Substitutions in a minibinder against a Streptomyces AAA domain-containing protein

The target is an AAA domain-containing protein from Streptomyces.

Target sequence: MKTQGTAEDSFVLLITGPAGAGKSTLADSWAKSRSTPTVHISLDDVRDWVKSGYANPEDGWNAVAEQQYHMARRCIALAVREYMSAGYACVVDDAIFPDWDAVSLQGWERDLGDIAVRLVVLMPSIETLEKRNSRRTGHRLLSSETIGIIREQMSGWVERDVPLIDNSSMSVEDTVRGLDAVLGLGE

Starting binder sequence: MSRRDRIEKAAEMLLALLQKLAAKHPELSGKPLSDMSFKDVAPYMSKEEQALFIFYMKELASN

Computed backbone of the complex, before any changes:
């Protein structure tokens, strides 16, 4: 059920972007900024609920990997439906690629069913992504080549009819305001 | 296998795949790996290699 004057509980917000773009941080900060009760769910956290039998990267995209992604998105759909029915806003972060059906916006739309979806893409400069990556420590540090390859696979979003935010020179607070502006939200 | 282990493995496997493709197809060496789109490399890959590439990208872009 939706009340007059609040649009943010009438859709689930998806935030995507390449590694290092800050999609989870933005989703969390946006959620914390709302006067409406708001839930932030990261798809990768739901994927991590699988403790045994997790799909192995060496096997590529196969039936097991597809099932696990379907289940994670469907579990999120159940959670989102429950919270939205109570008047909560919902934001989800995930790595969504424009050109691959297996990890696509269309896949999310299918699994969310009749729940309205709005996608926003974070696309900072490659220099910014590399800088943010360099702040990681230990085994989590990706090479500059890897950061670039991931960003390149998401460059197709530039040509799609979806909101895209270059947050290279923006504080998190500025990015939240930018996000509200592209969503047409009055706060 | 932790999320970190999956990411590290995916990075290793991606690099091996791209090095193999570059060794077989000199025309790919004219462009830095960081600038290669899937559209540019897919014609040189089997369907299985394409599926691997996509999965590696998804794992590496994890939070």
């Amino acid at each position: 059920m939706k009340t007059q004057g609040t649009a943010e509980d009438s859709f689930v917000l998806l935030i995507t972007g390449p590694a290092g773009a800050g999609k989870s941080t933005l989703a969390d900060s946006w959620a914390k900024s709302r006067s409406t009760p708001t839930v932030h769910i990261s798809l990768d956290d739901v994927r991590d609920w699988v403790k045994s039998g997790y799909a192995n990267p060496e096997d590529g995209w196969n039936a097991v990997a597809e099932q696990q992604y379907h289940m994670a998105r469907r579990c999120i759909a159940l959670a989102v439906r429950e919270y939205m029915s109570a008047g909560y806003a919902c934001v989800v972060d995930d790595a969504i690629f424009p050109d691959w059906d297996a990890v696509s916006l269309q896949g999310w739309e299918r699994d969310l069913g009749d729940i309205a979806v709005r996608l926003v893409v974070l696309m900072p400069s490659i220099e910014t992504l590399e800088k943010r990556n360099s702040r990681r420590t230990g085994h989590r540090l990706l090479s500059s080549e890897t950061i670039g390859i991931i960003r390149e696979q998401m460059s197709g979003w530039v040509e799609r009819d979806v909101p895209l935010i270059d947050n290279s020179s923006m504080s998190v607070e500025d990015t939240v305001r930018g996000l509200d502006a592209v969503l047409g939200l009055g706060e | 296998m932790s999320r970190r282990d999956r990411i590290e493995k995916a990075a290793e496997m991606l690099l091996a795949l791209l090095q193999k493709l570059a060794a077989k197809h000199p025309e790919l060496s004219g462009k830095p790996l960081s600038d290669m789109s899937f559209k540019d490399v897919a014609p040189y890959m089997s369907k299985e290699e394409q599926a691997l590439f996509i999965f590696y990208m998804k794992e590496l872009a994890s939070n």

All structures and binding outcomes here are computational predictions, and none has been measured in an experiment.

1. The first variant put lysine in place of the binder's Ile54, alanine in place of Met57 and serine in place of Lys58. Ile54 had rested on target Trp100, and Met57 among target Phe97, Trp100, Ile149, Ile150 and Gln153. Lys58 had lain against target Tyr69 and Val103, with a salt bridge to Asp94 and a hydrogen bond to the Ala95 backbone. The variant came out far behind the starting design in the prediction, and no reliable bound arrangement emerged. Removing so much nonpolar surface along with a salt bridge probably undermined the binder's third helix as an anchor, though no single substitution can be blamed.

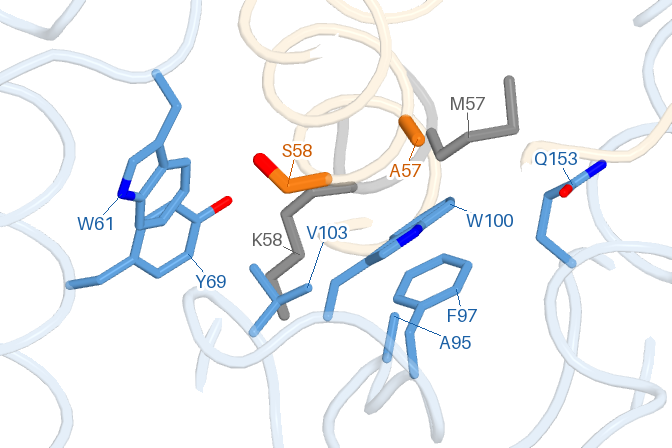
Serine at 58 and alanine at 57, overlaid on the earlier design's pose near target Tyr69, Phe97 and Trp100, with old side chains gray, new ones orange and target residues blue. Dashes in these pictures mark polar contacts in a single prediction; the text follows the consensus of the predictions, so the two can differ.

2. Leucine went in place of Asn63, the binder's last residue, which had touched target Lys23 and Ser24 and hydrogen-bonded to Asp44 and Asp93. The prediction put this variant level with the starting design, which remained the running best. Leu63 lay against target Arg140 and Leu142 instead, and its backbone hydrogen-bonded to Arg136. The chain end seems able to trade a polar site for a greasier one at little cost.

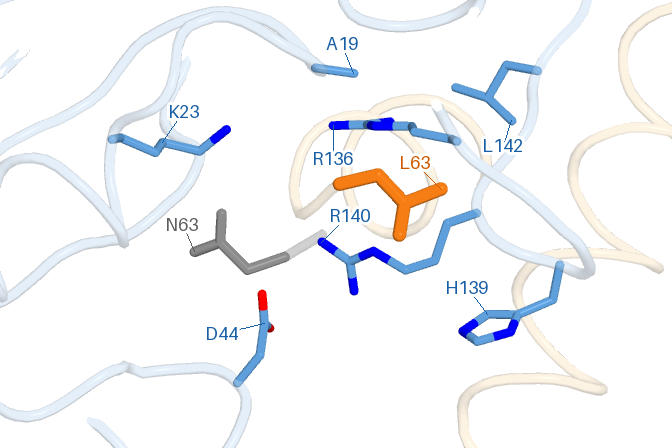
Leucine in place of Asn63, with target Lys23, Asp44, Arg136, Arg140 and Leu142.

3. Next came valine in place of Arg4, a residue of the binder's first helix that had leaned on target His139. Predicted binding hardly moved, and the substitution was not kept. Val4 found no lasting partner, and the binder's Lys9 and Leu14 stopped resting against target Glu58 and Ile149, respectively. The His139 contact therefore appears dispensable.

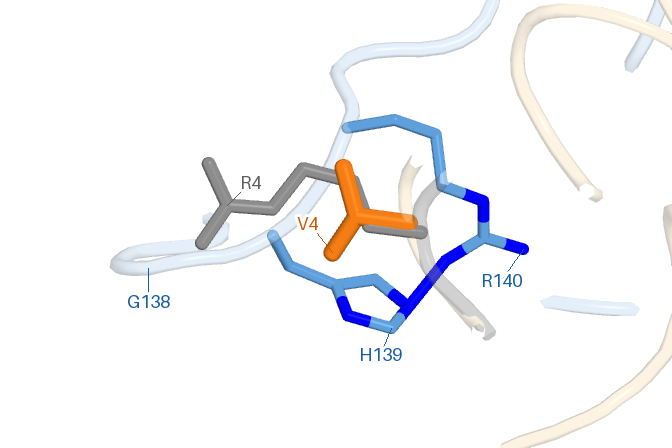
Valine in place of Arg4, beside target Gly138, His139 and Arg140.

4. This variant had glutamine in place of the binder's Glu8, asparagine in place of Ala51 and tyrosine in place of Lys58. Glu8 had no consistent target partner, Ala51 only grazed target Gly60 and Trp61, and Lys58 held the salt bridge to Asp94. It finished even with the running best in the prediction and was set aside. Gln8 stayed uninvolved, while Asn51 settled against Gly60 and Trp61, forming a hydrogen bond between its backbone and that of Trp61. Tyr58 contacted target Arg47, Trp61, Tyr69, Ala95 and Val103 and hydrogen-bonded to Asp94. Tyrosine may imitate lysine here by offering a nonpolar body with a polar tip, although the other substitutions could have masked a loss.

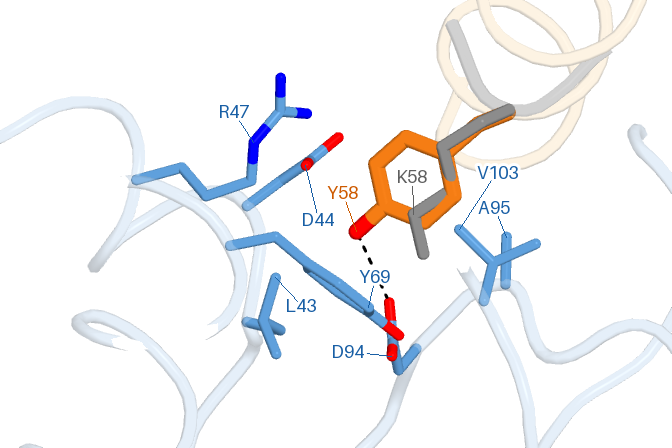
Tyrosine in place of Lys58, among target Arg47, Tyr69, Asp94, Ala95 and Val103.

5. Serine was tried in place of the binder's Arg6, which had formed a salt bridge with target Asp48, hydrogen-bonded to Tyr54 and touched Pro57, while sitting close to the like-charged Arg47. The variant came out neither ahead nor behind in the prediction, so Arg6 stayed. Ser6 still touched Tyr54 and Pro57, and the binder's Arg3 moved its salt bridging from target Asp45 and Asp48 to Asp44. Relief from repulsion by Arg47 may have offset the lost bonds.

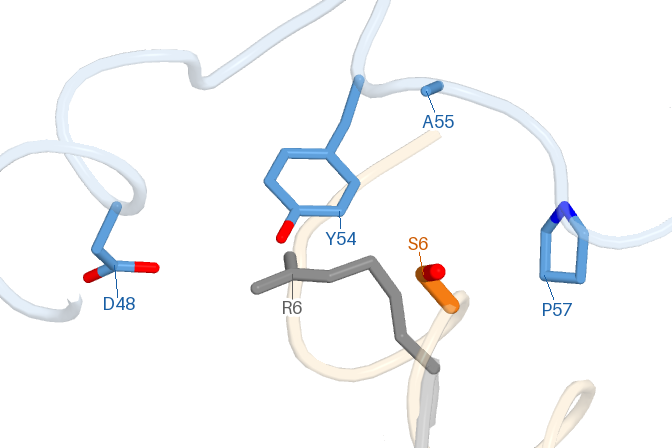
Serine in place of Arg6, near target Asp48, Tyr54 and Pro57.

6. The binder received histidine in place of Leu33, tryptophan in place of Lys58 and tyrosine in place of Ser62. Leu33, in a loop, had rested on target Glu145, Lys58 had paired with Asp94, and Ser62 had brushed Asp44 and Arg47. In the prediction, this combination fell far behind the running best. His33 hydrogen-bonded to Glu145 and touched Ile149, and Tyr62 lay against Asp44. Trp58 contacted target Leu43, Tyr69, Ala95 and Val103 and kept the Ala95 hydrogen bond, but made no bond to Asp94. The binder's Asn63 also lost its hydrogen bonds to Asp44 and Asp93. Leaving Asp94 unpaired beside a bulky ring is one plausible cost, but the substitutions were not tested separately.

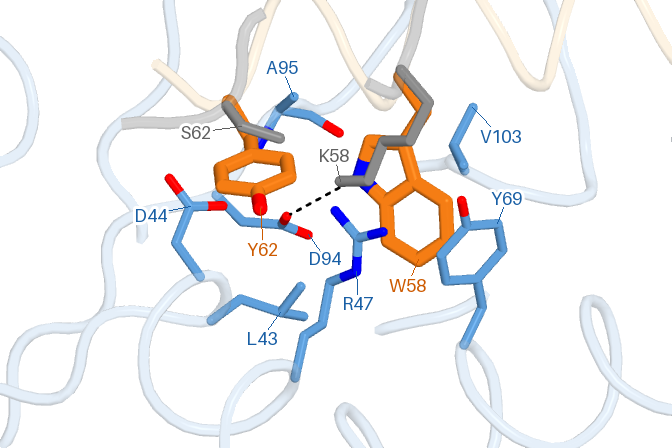
Tryptophan in place of Lys58 and tyrosine in place of Ser62, with target Leu43, Asp44, Tyr69 and Asp94.

7. Glycine in place of the binder's Lys58 was the only substitution here, at the position that had reached target Tyr69, Asp94, Ala95 and Val103. The variant came out behind in the prediction. Gly58 made only faint contact with target Arg47, Tyr69, Ala95 and Phe97, and the salt bridge was gone. This suggests that the site rewards a side chain that both fills it and bonds to Asp94, as lysine and tyrosine did. Glycine's flexibility may also have loosened the helix.

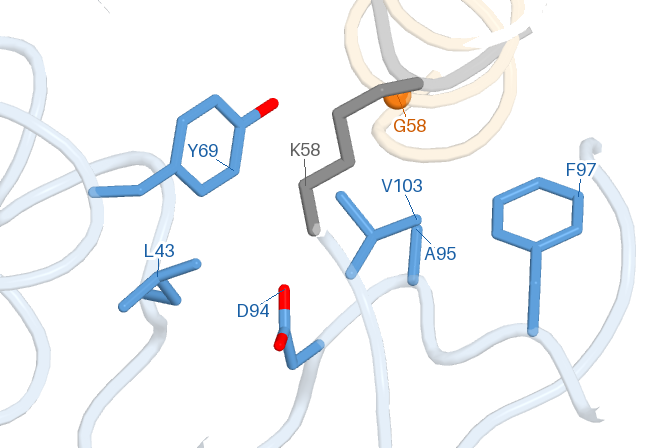
Glycine in place of Lys58, with target Tyr69, Asp94, Ala95, Phe97 and Val103.

8. Phenylalanine went in place of the binder's Met57, which had sat among target Phe97, Trp100, Ile149, Ile150 and Gln153. The prediction left this variant well behind the running best, by a large margin. Phe57 touched the very same residues, so its contacts alone do not explain the drop. Elsewhere, the binder's Leu14 lost target Ile149, and Asn63 lost Lys23 and Asp44. A rigid ring may be too bulky for a space to which flexible methionine could adapt.

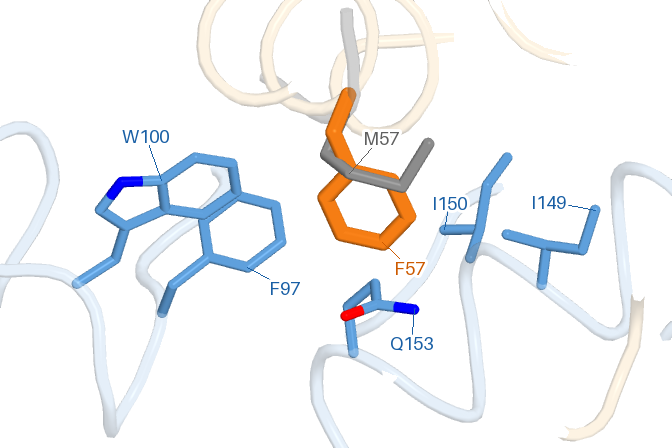
Phenylalanine in place of Met57, among target Phe97, Trp100, Ile149, Ile150 and Gln153.

9. Lysine was put in place of Met13, which had lain against target Glu58 from the binder's first helix. This variant came out ahead in the prediction and became the running best. Lys13 itself only skimmed Glu58, but the binder's Ala51, Leu52 and Glu59 gained contacts with target Gly60, Glu58 and Pro57, respectively, while Arg4 left His139. A positive charge probably suits this acidic loop better than methionine does, even without close contact, and the third helix may have seated more snugly.

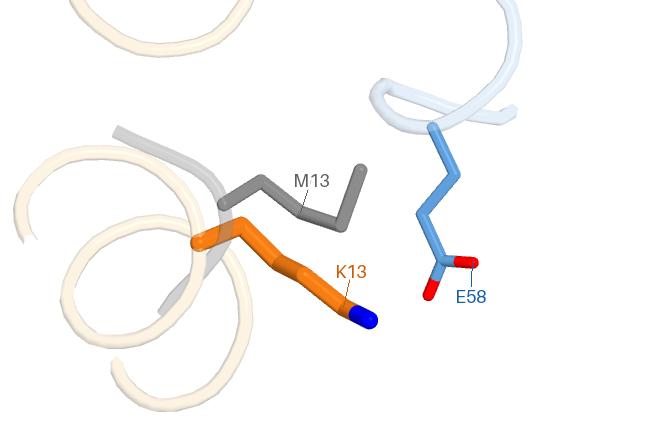
Lysine in place of Met13, beside target Glu58.

10. With Lys13 carried forward, glycine was tried in place of the binder's Ala51, which now rested on target Gly60 and Trp61 and shared a backbone hydrogen bond with Trp61. The result was far behind the running best in the prediction. Gly51 kept just a trace of contact with Trp61, and the hydrogen bond disappeared. The binder's Asn63 also came away from target Lys23, Ser24 and Asp44. Losing the methyl group likely cost both a close fit and some helix stability, which would agree with asparagine having been tolerated here in variant 4.

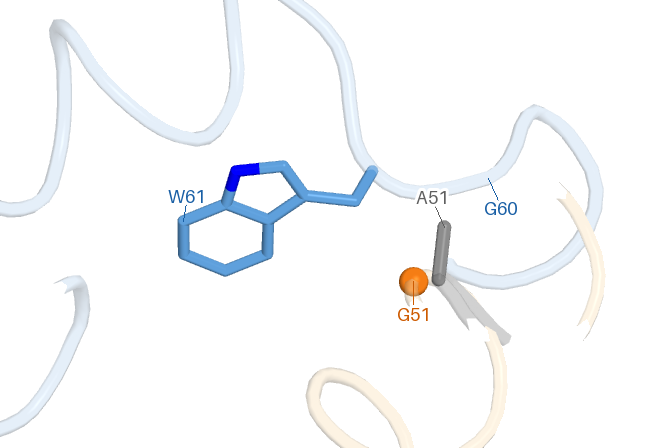
Glycine in place of Ala51, next to target Gly60 and Trp61.

11. The next substitution was valine in place of the binder's Ala11, which had only brushed target Leu142 and Thr146. It came out behind in the prediction and was dropped. Val11 made no firmer contact with either residue, while the binder's Leu60 lost Thr146 and Asn63 lost Lys23 and Ser24. Valine branches close to the backbone and suits helices less well than alanine, so it may have disturbed its neighbors without adding useful surface.

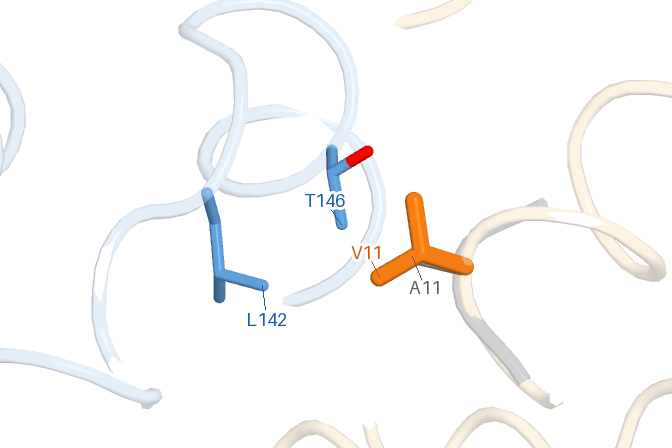
Valine in place of Ala11, near target Leu142 and Thr146.

12. This variant combined alanine in place of the binder's Met57, isoleucine in place of Leu60 and leucine in place of Asn63. Met57 had spanned the target from Phe97 and Trp100 to Ile149, Ile150 and Gln153. Leu60 had touched Thr146 and Ile150, and Asn63 had occupied the polar site by Lys23, Asp44 and Asp93. The prediction placed the variant ahead, making it the new running best. Ala57 kept only Phe97 and Trp100, Ile60 added target Leu142 to its existing partners, and Leu63 lay against Leu141 and Leu142. The binder's Glu8 and Ala11 also gained contacts with Leu141 and Thr146, respectively.

A smaller residue at 57 may have let the helix end settle against the target's leucines. The credit belongs to the set, however, since Leu63 alone had made no difference earlier and the others were never isolated. The result also suggests that Ala57 need not have caused the drop in variant 1.

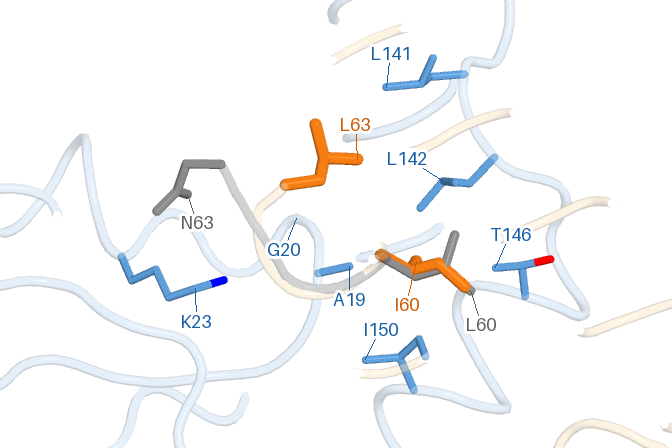
Leucine in place of Asn63 and isoleucine in place of Leu60, with target Lys23, Leu141, Leu142, Thr146 and Ile150.

13. On that background, the binder took lysine in place of Leu33, threonine in place of Ser34 and glycine in place of Ala51. Leu33 had been in light contact with target Glu145 and Ile149, Ser34 had touched Gly148, and Ala51 had rested on Gly60 and Trp61. Together they came out behind the running best in the prediction. Lys33 formed a salt bridge with Glu145 and lay against Ile149, and Thr34 touched both Glu145 and Gly148. Gly51 kept the backbone hydrogen bond to Trp61 but lost the snug fit. Given variant 10, glycine is the likeliest culprit, although the loop substitutions cannot be judged separately.

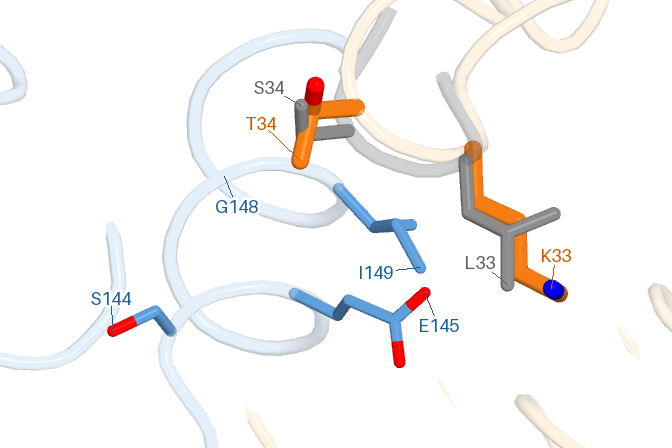
Threonine in place of Ser34 and lysine in place of Leu33, near target Glu145, Gly148 and Ile149.

14. Methionine was then put in place of the binder's Leu33, with its glancing contacts to target Glu145 and Ile149. The prediction showed a tie with the running best, and leucine was retained. Met33 rested against Ile149, but exchanging one nonpolar side chain for another at this lightly engaged position apparently mattered little.

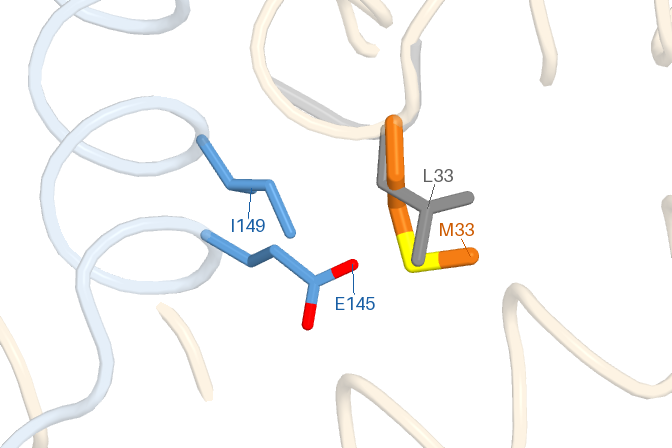
Methionine in place of Leu33, beside target Glu145 and Ile149.

15. Leucine went in place of the binder's Tyr56, which had lain across target Pro57 and Glu58. This variant drew level in the prediction and was not adopted. Leu56 kept only Pro57. The binder's Lys13 came to rest against Glu58, while Lys9 lost its salt bridge to that residue and Ala51 lost Gly60. Nonpolar cover for Pro57 seems sufficient here, with no clear need for an aromatic ring.

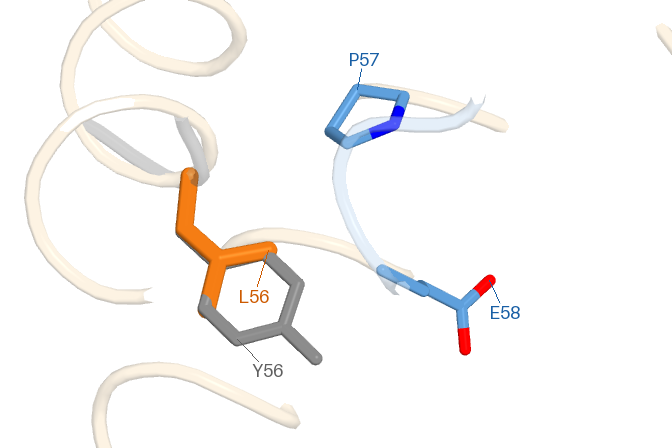
Leucine in place of Tyr56, beside target Pro57 and Glu58.

The best design overall was variant 12, which differed from the start by Lys13, Ala57, Ile60 and Leu63. It came out far ahead of the starting design in the prediction, with a confidently modelled interface.

Final binder sequence: MSRRDRIEKAAEKLLALLQKLAAKHPELSGKPLSDMSFKDVAPYMSKEEQALFIFYAKEIASL

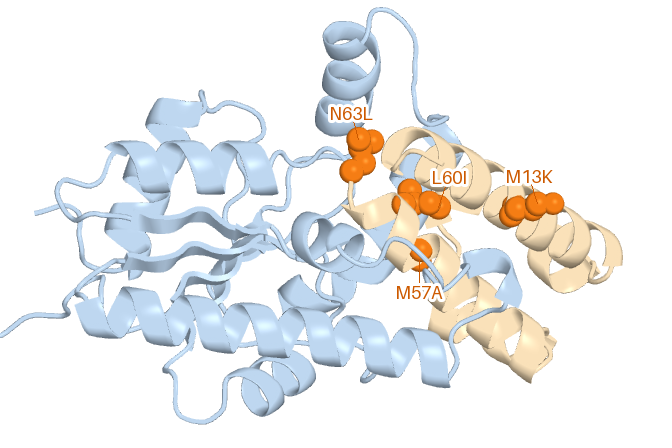
The final complex, with the target pale blue, the binder pale orange and the side chains that differ from the start shown as orange spheres.

Against this target, the predictions favor an interface carried mainly by the binder's third helix. They favor a long side chain at 58 that lies along target Tyr69 and Val103 and bonds to Asp94, with lysine the best supported. Alanine suits position 51, against target Gly60 and Trp61. Ala57, Ile60 and Leu63 are favored as a group, meeting the nonpolar surface of target Phe97, Trp100, Leu141, Leu142 and Ile150. The binder's Phe38, Phe53 and Ile54 covered target Trp100, and Phe55 lay along the Ala55 to Trp61 loop, but none of these was substituted on its own.

On the binder's first helix, the predictions favor a positive charge at 13, which in the final model joined Lys9 in salt-bridging target Glu58. Binder positions 4, 6, 33 and 56 tolerated the single substitutions tried. The predictions argue against glycine at 51 or 58, phenylalanine at 57 and valine at 11, and, less certainly, against serine or tryptophan at 58.